Substitutions in a minibinder against a putative pterin-4-alpha-carbinolamine dehydratase

The target was a putative pterin-4-alpha-carbinolamine dehydratase from Flavobacteriia, and the sequence used may represent one domain of the protein.

Target sequence: MEKLTEVQIAEKLKALPHWTFADGYLVSTFQFNDFKECFSAMSRIAFECESHGHHPDWSNRYNRLLIKLITHDAKGVTQKDFDLAGSIEECMISKG

The binder was an 85-residue miniprotein with the starting sequence: SNYFEFPDSGKDSPYGALAIVIDVALYYAIQNGLLKSKEYEIPYDADKYTKEELLKLLKKAKKKEKDPEMKDNFQLIIEGLEKIQ

Here is the predicted structure of the unmutated complex.
Amino acid sequence: MEKLTEVQIAEKLKALPHWTFADGYLVSTFQFNDFKECFSAMSRIAFECESHGHHPDWSNRYNRLLIKLITHDAKGVTQKDFDLAGSIEECMISKG
Amino acid sequence: SNYFEFPDSGKDSPYGALAIVIDVALYYAIQNGLLKSKEYEIPYDADKYTKEELLKLLKKAKKKEKDPEMKDNFQLIIEGLEKIQ
Repeated sequence: MEKLTEVQIAEKLKALPHWTFADGYLVSTFQFNDFKECFSAMSRIAFECESHGHHPDWSNRYNRLLIKLITHDAKGVTQKDFDLAGSIEECMISKG
Repeated sequence: SNYFEFPDSGKDSPYGALAIVIDVALYYAIQNGLLKSKEYEIPYDADKYTKEELLKLLKKAKKKEKDPEMKDNFQLIIEGLEKIQ
């Protein structure tokens, strides 16, 4: 998978307004009503990661979820990162 | 407060990204008295357990959990783990 240029990343980010490009990563932060909802989202996201064959650097603190996406083998952001970011957003929309 | 970081999460795990979620779930279970700390002695290291061992722990925690939302969360992880391998 080939590393995207900054121009390509900027164009693709127009479709993901909650995501930014920082320090070589796509980055987003999500906040839930409580830990239980955050954990439920993490579980659904894990299924999407397995479906995509792609995994984030992420962290959780109570009701907050920080997600950072990069393709380590490409040493940069690729289309795989954007595909997974889109699926992550769908998990947040369908959250009950 | 619970705080978890998972750099390069699940890349080399036989459980994939569920390894991370299993670790968080079992840590929650120990902190809430659903499991004893000796039952999952290596926190953040689901990879050192077999699928059957992890399922047994998760099912035990689910059975003892009284919060229906957390029971559903445990069930979701159990179903995911059953499908991965």

The site comprised a helical face of the target running from F35 to E50, the neighbouring strand from D57 to R61, the flanking loop residues H55, P56 and Y62, and H72 nearby. In the starting design, the binder's N-terminal loop lay along the target strand, while its first and third helices covered the helical face. All structures and outcomes here were computed by prediction, and real binding may differ. Each step was made on the best design up to that point, called the current lead, and was compared with it.

Step 1. E69I scored about level with the current lead, the starting design. Binder E69, in the third helix, had packed against target K36 while lying near the like charges of D34 and E37. Isoleucine kept the K36 contact and removed that acidic pairing. Elsewhere, binder M70 reached target F35, and binder K11 lost its salt bridge to target D73. Relieving the apparent repulsion brought no net benefit, and E69 was retained.

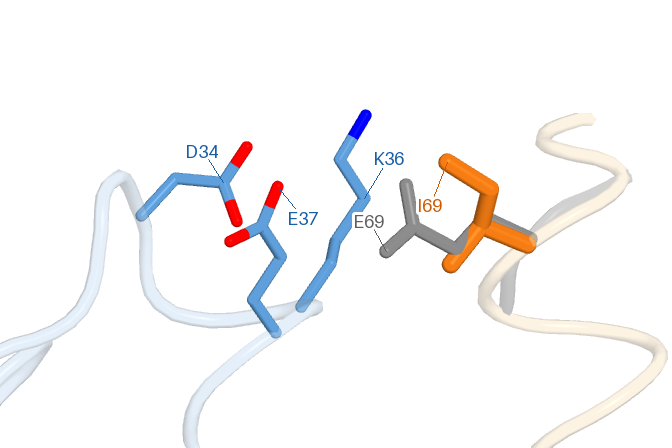
E69I beside target D34, K36 and E37, with the old side chain in gray, the new one in orange and target residues in blue. Here and below, any dashes link polar atoms that lie close in one sampled model; the text follows the consensus of the predictions, so the two can differ.

Step 2. I77M made no appreciable difference to the score. Both side chains rested on target F39 from the binder's third helix, which suggested that this contact could accept either a branched or a flexible hydrophobic residue. Binder E5 gained a salt bridge to target R61, but binder M70 and L76 lost their packing on F39 and F47, respectively. The substitution was not kept.

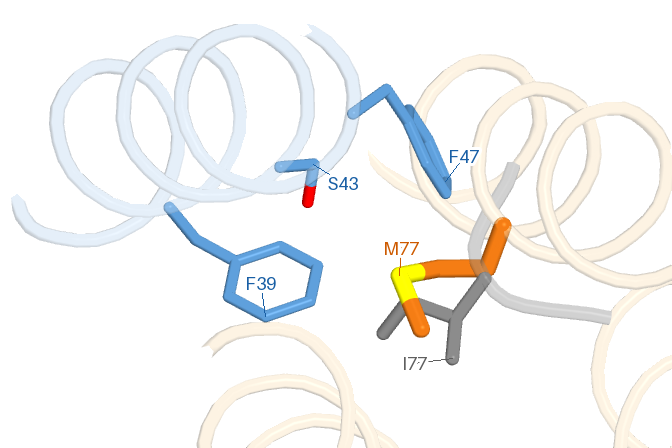
I77M with target F39, S43 and F47.

Step 3. G10T scored below the current lead. G10, in the binder's N-terminal loop, had only grazed target H55, and with threonine the complex could not be modelled with confidence, leaving no new contacts to interpret. Glycine can adopt backbone angles that a beta-branched residue resists, so the loop may have needed that freedom or simply lacked room for a side chain. G10 stayed.

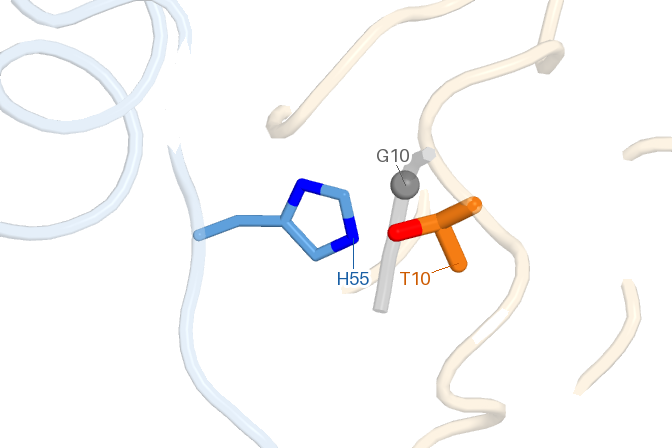
G10T next to target H55.

Step 4. V24A also scored below the current lead. From the binder's first helix, V24 had packed on both F35 and F39 of the target, whereas alanine reached only F39. Binder D67 lost its packing on target K36 as well. The shorter side chain probably left the space against the two aromatic rings underfilled, and the substitution was discarded.

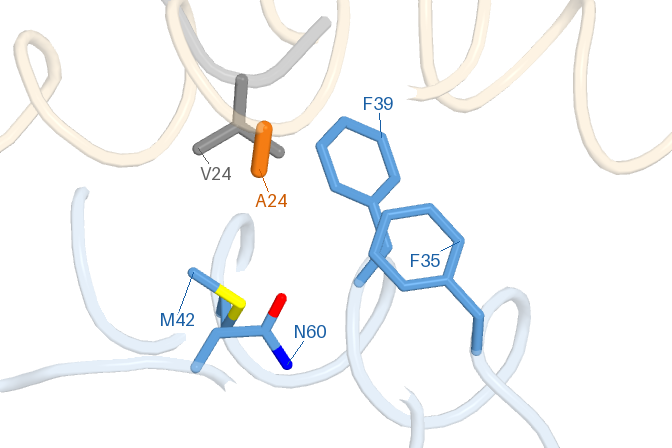
V24A with target F35, F39, M42 and N60.

Step 5. V21L+V24T scored far below the current lead and was dropped. The two valines sat about a turn apart on the binder's first helix, V21 against target F39 and S43, and V24 against F35 and F39. The variant had no reliably predicted binding arrangement. A longer side chain at 21 might have crowded the interface, and a hydroxyl at 24 might have been poorly suited to aromatic surroundings, but this step could not separate the two.

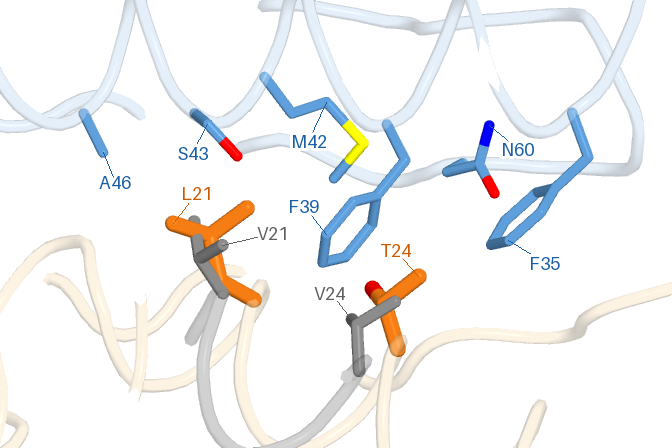
V21L+V24T with target F35, F39, M42, S43, A46 and N60.

Step 6. With Y3F, the score stayed close to that of the current lead. Binder Y3 had lain against target R61, and phenylalanine touched both R61 and Y62. Other contacts fell away, including those of binder L18 with target F47 and binder K11 with target D73. The ring appeared sufficient for packing here, with the hydroxyl dispensable in this design. Y3 was left in place.

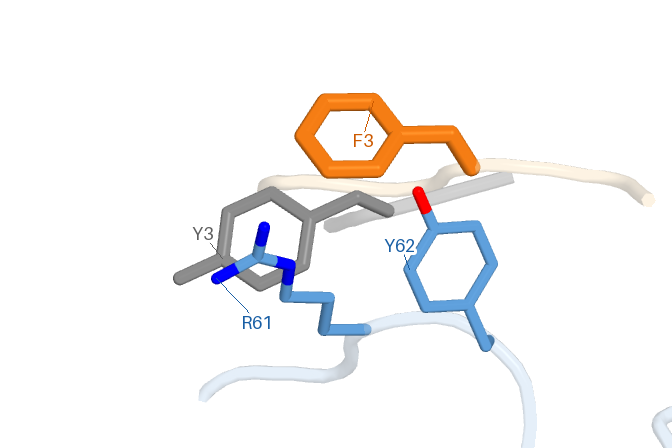
Y3F with target R61 and Y62, with the old binder superimposed on the new pose.

Step 7. F4P scored above the current lead and replaced it. Binder F4 had formed a backbone hydrogen bond with the backbone of target N60, while proline, which has no amide hydrogen to donate, made no persistent target contact. The gains lay elsewhere: binder Y3 now packed on target F35 and hydrogen-bonded to N60, and binder A17 reached H55. Binder D8 no longer sat close to the like charge of target D57, although A17 lost its contact with A46. Proline probably acted indirectly, favoring a different placement of the N-terminal loop along the strand.

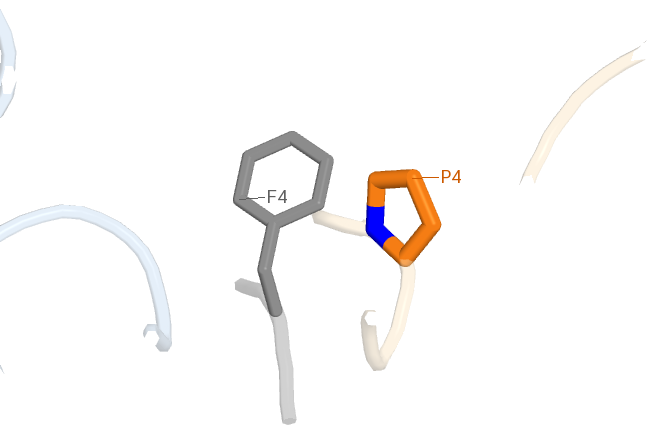
F4P, with the old binder superimposed on the new pose and no target residue near enough to be drawn.

Step 8. I20L, made on the F4P design, scored above the current lead and was carried forward. At this position in the first helix, isoleucine and leucine contacted the same target residues, M42, W58 and S59. Nearby, binder A17 regained target A46 and binder V21 packed on F39. Leucine has the same volume as isoleucine but branches farther from the backbone and is more favorable in a helix, so it may have let the helix settle more closely between the target's helix and strand.

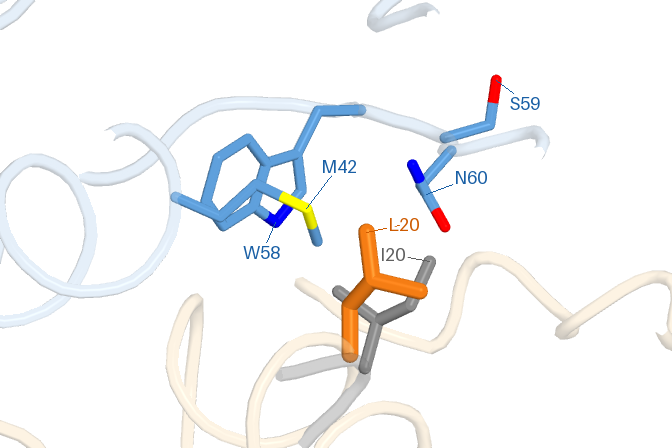
I20L with target M42, W58, S59 and N60.

Step 9. G16H+V24Y fell far below the current lead. Binder G16, just before the first helix, had been at the margin of target H55, and histidine packed on that residue and hydrogen-bonded to it and to E50. Tyrosine at 24 kept F35 and F39, extended to C38, M42 and N60, and hydrogen-bonded to the backbone of Y62. Meanwhile, binder Y3 lost its hold on target N60 and R61, and binder D8 lost its packing on W58. The larger side chains may have made their new contacts at the expense of the N-terminal loop, although neither could be blamed individually. Both were discarded.

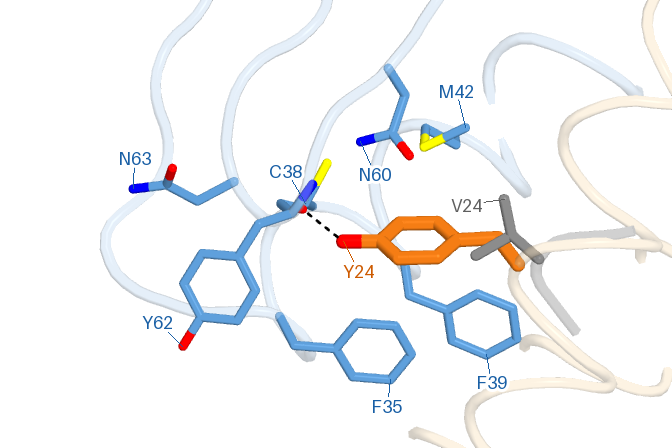
V24Y with target F35, C38, F39, M42, N60, Y62 and N63.

Step 10. Y15V+L76V scored below the current lead and was not adopted. Binder position 15, in the loop, made only glancing contact with target E50 as either tyrosine or valine. In the third helix, L76 had spanned target S43, R44 and F47, whereas valine reached only F47. Binder A17 also lost target W58, and binder E69 lost a hydrogen bond to S40, though V24 gained contacts with M42 and N60. The shorter reach at 76 was a plausible cause, but an effect of Y15V on the loop could not be excluded.

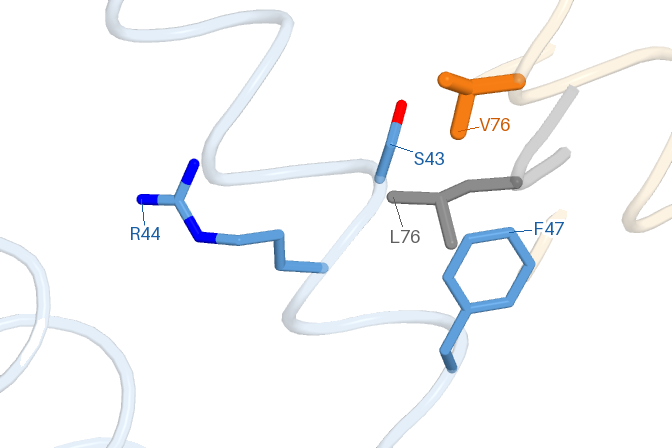
L76V with target S43, R44 and F47.

Step 11. V24T on its own scored far below the current lead. Threonine preserved the binder's contacts with target F35 and F39 and added M42, while binder A17 lost its packing on W58. Because threonine resembles valine in shape, the likely cost was chemical: a methyl group became a hydroxyl among nonpolar side chains, with no hydrogen bond to the target to compensate. Valine was retained.

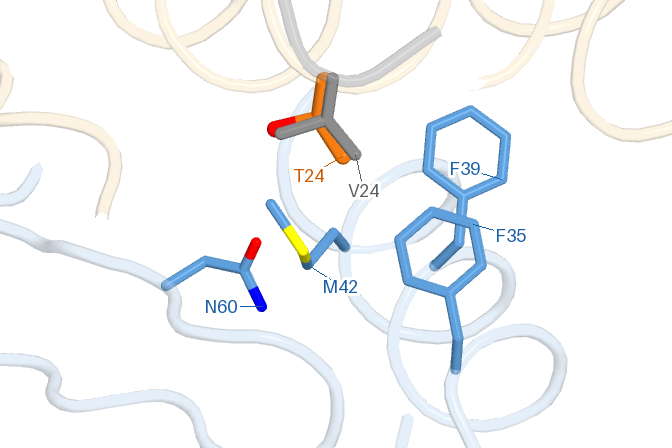
V24T with target F35, F39, M42 and N60.

Step 12. P7R+K11Y scored above the current lead, and both substitutions joined F4P and I20L. In the binder's N-terminal loop, P7 had made no consistent target contact, and arginine only brushed W58 and S59. Position 11 packed on target H72 as both lysine and tyrosine, and binder E5 gained a salt bridge to target R61. An aromatic ring may have suited H72 better, or removing the proline may have eased the loop's fit along the strand. The credit could not be assigned to either substitution alone.

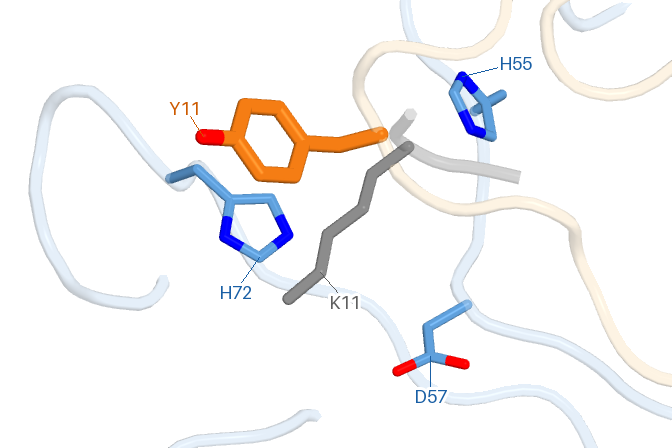
K11Y with target H55, D57 and H72.

Step 13. V24T, repeated on this new background, scored below the current lead. As before, threonine at binder position 24 touched target M42 in addition to F35 and F39, and this time no other contact changes stood out. The penalty was smaller than in step 11, but it again suggested that a polar group was costly in this hydrophobic patch. The lead was unchanged.

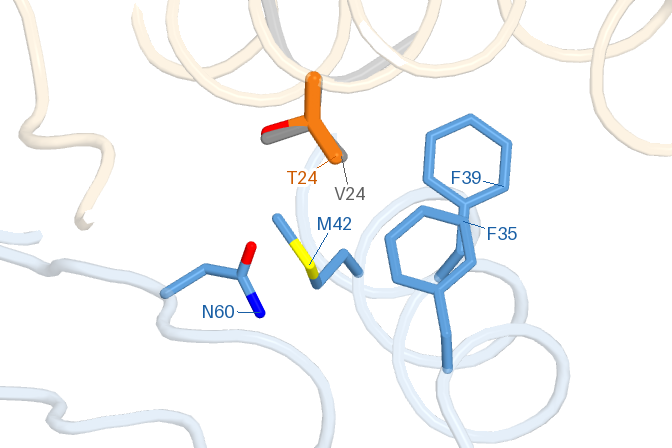
V24T in the design carrying P7R+K11Y, with target F35, F39, M42 and N60.

Step 14. E5R+A25F scored roughly the same as the current lead. Reversing the charge at binder position 5 turned the salt bridge with target R61 into a pairing of like charges. In the first helix, phenylalanine at 25 packed on target F39 as alanine had. Binder F74 also reached F39, while binder A17 lost H55. Added aromatic packing may have offset the charge penalty, or both effects may have been minor. Neither substitution was kept.

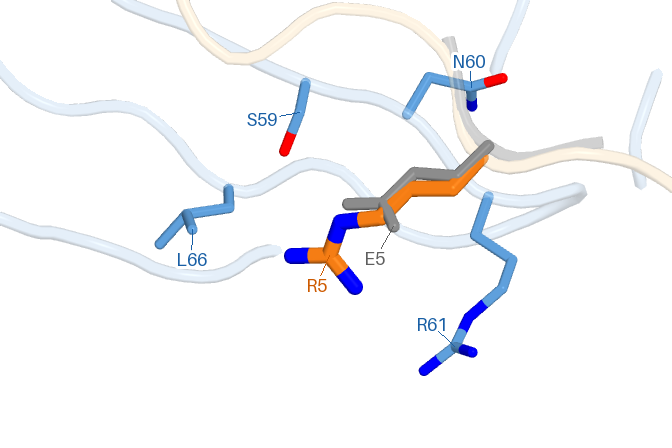
E5R with target S59, N60, R61 and L66.

Step 15. E79N left the score essentially unchanged. This position in the binder's third helix made no lasting target contact as either glutamate or asparagine, and the only notable difference was that binder V21 touched target S43. The result was consistent with a position outside the working interface, and E79 was retained.

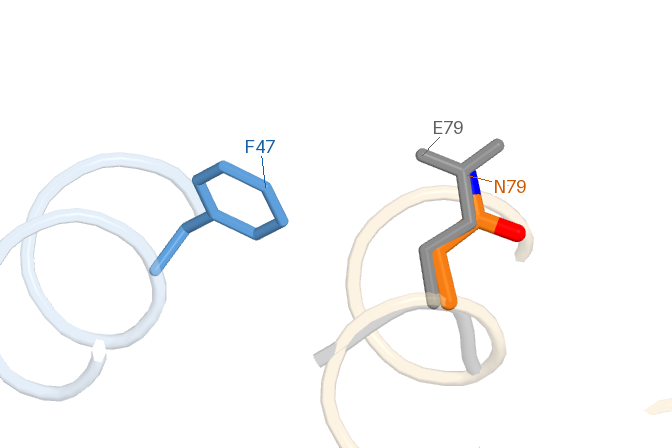
E79N with target F47.

Step 16. D8S+V24T scored on a par with the current lead and was not carried forward. Binder D8 had packed on target D57 and W58, with its charge close to that of D57. Serine gave up both the packing and the charge while keeping the backbone hydrogen bond to W58. Binder G10 exchanged its hydrogen bond to H55 for a backbone pairing with P56, and T24 again contacted F35, F39 and M42. Since V24T alone had scored below this same lead in step 13, D8S appeared to compensate, perhaps by relieving repulsion from D57. It was never tested with valine at 24.

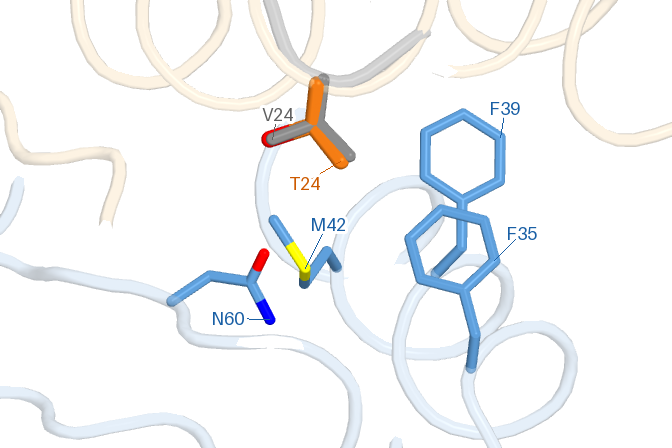
V24T, from the D8S+V24T variant, with target F35, F39, M42 and N60.

Step 17. E5F+A17E scored far below the current lead and was rejected. Phenylalanine at binder position 5 packed on target S59 and R61 but could not form the salt bridge. In the first helix, A17 had nestled against target A46, C49, H55 and W58, and glutamate lost W58 and brought its charge next to E50. The hydrogen bonds from binder G10 to target H55 and from binder E69 to S40 disappeared too. A larger, acidic residue in this confined spot seemed the likelier cause, as step 14 had tolerated losing the salt bridge, but neither substitution was tested alone.

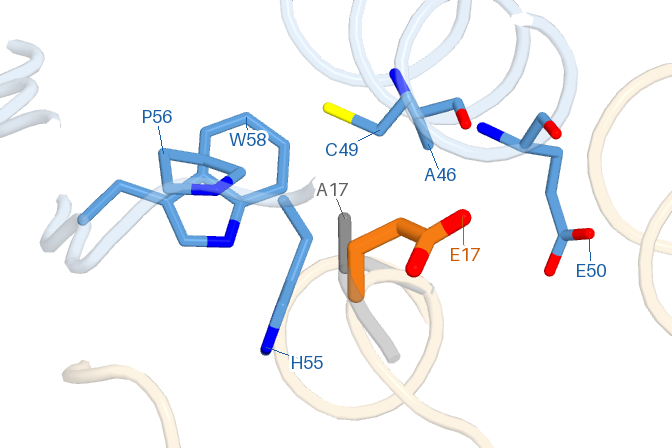
A17E with target A46, C49, E50, H55, P56 and W58.

The best design overall was the lead from step 12, carrying F4P+P7R+K11Y+I20L. It scored far above the starting design, and its interface was predicted with confidence.

Final sequence: SNYPEFRDSGYDSPYGALALVIDVALYYAIQNGLLKSKEYEIPYDADKYTKEELLKLLKKAKKKEKDPEMKDNFQLIIEGLEKIQ

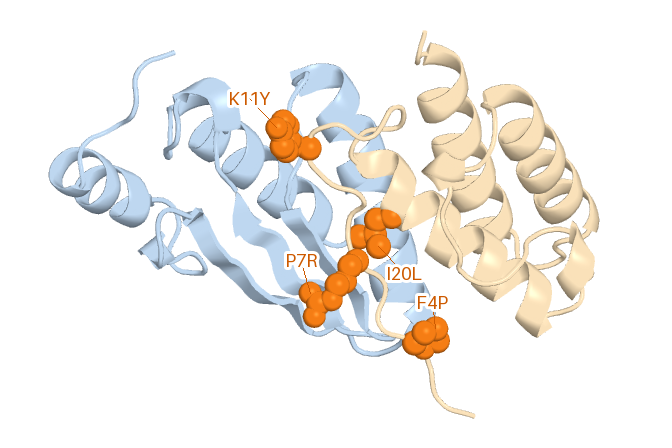
The final complex, with the target in pale blue, the binder in pale orange and side chains that differ from the start as orange spheres.

Taken together, the predictions favored a closely fitted hydrophobic first helix on the binder. It placed a small residue, A17, against target A46, C49, H55 and W58, leucine at 20 against M42 and W58, and valines at 21 and 24 around F39, with V24 and Y28 covering F35. No smaller, larger or more polar replacement for V24 yielded a better design. The third helix completed the surface with M70 and I77 on target F39 and the long side chain of L76 across S43, R44 and F47. At the edge, binder D67 and E69 paired with target K36, and N73 hydrogen-bonded to S40.

Along the target strand, the predictions favored a loop able to pair through its backbone. In the final design, binder F6 and D8 bonded to target N60 and W58, the roles held by F4 and F6 at the start. Proline at 4, glycine at 10 and the R7 and Y11 pair suited this loop, with Y3 resting on target F35, R61 and Y62, and Y11 on H72. The features to avoid, as far as the models indicated, were a branched residue at 10, a cavity or hydroxyl at 24 and, less certainly, added bulk at 16 or 24, a shorter side chain at 76, and acidic groups facing target E50 or D57. Added contacts alone did not reliably signal better predicted binding.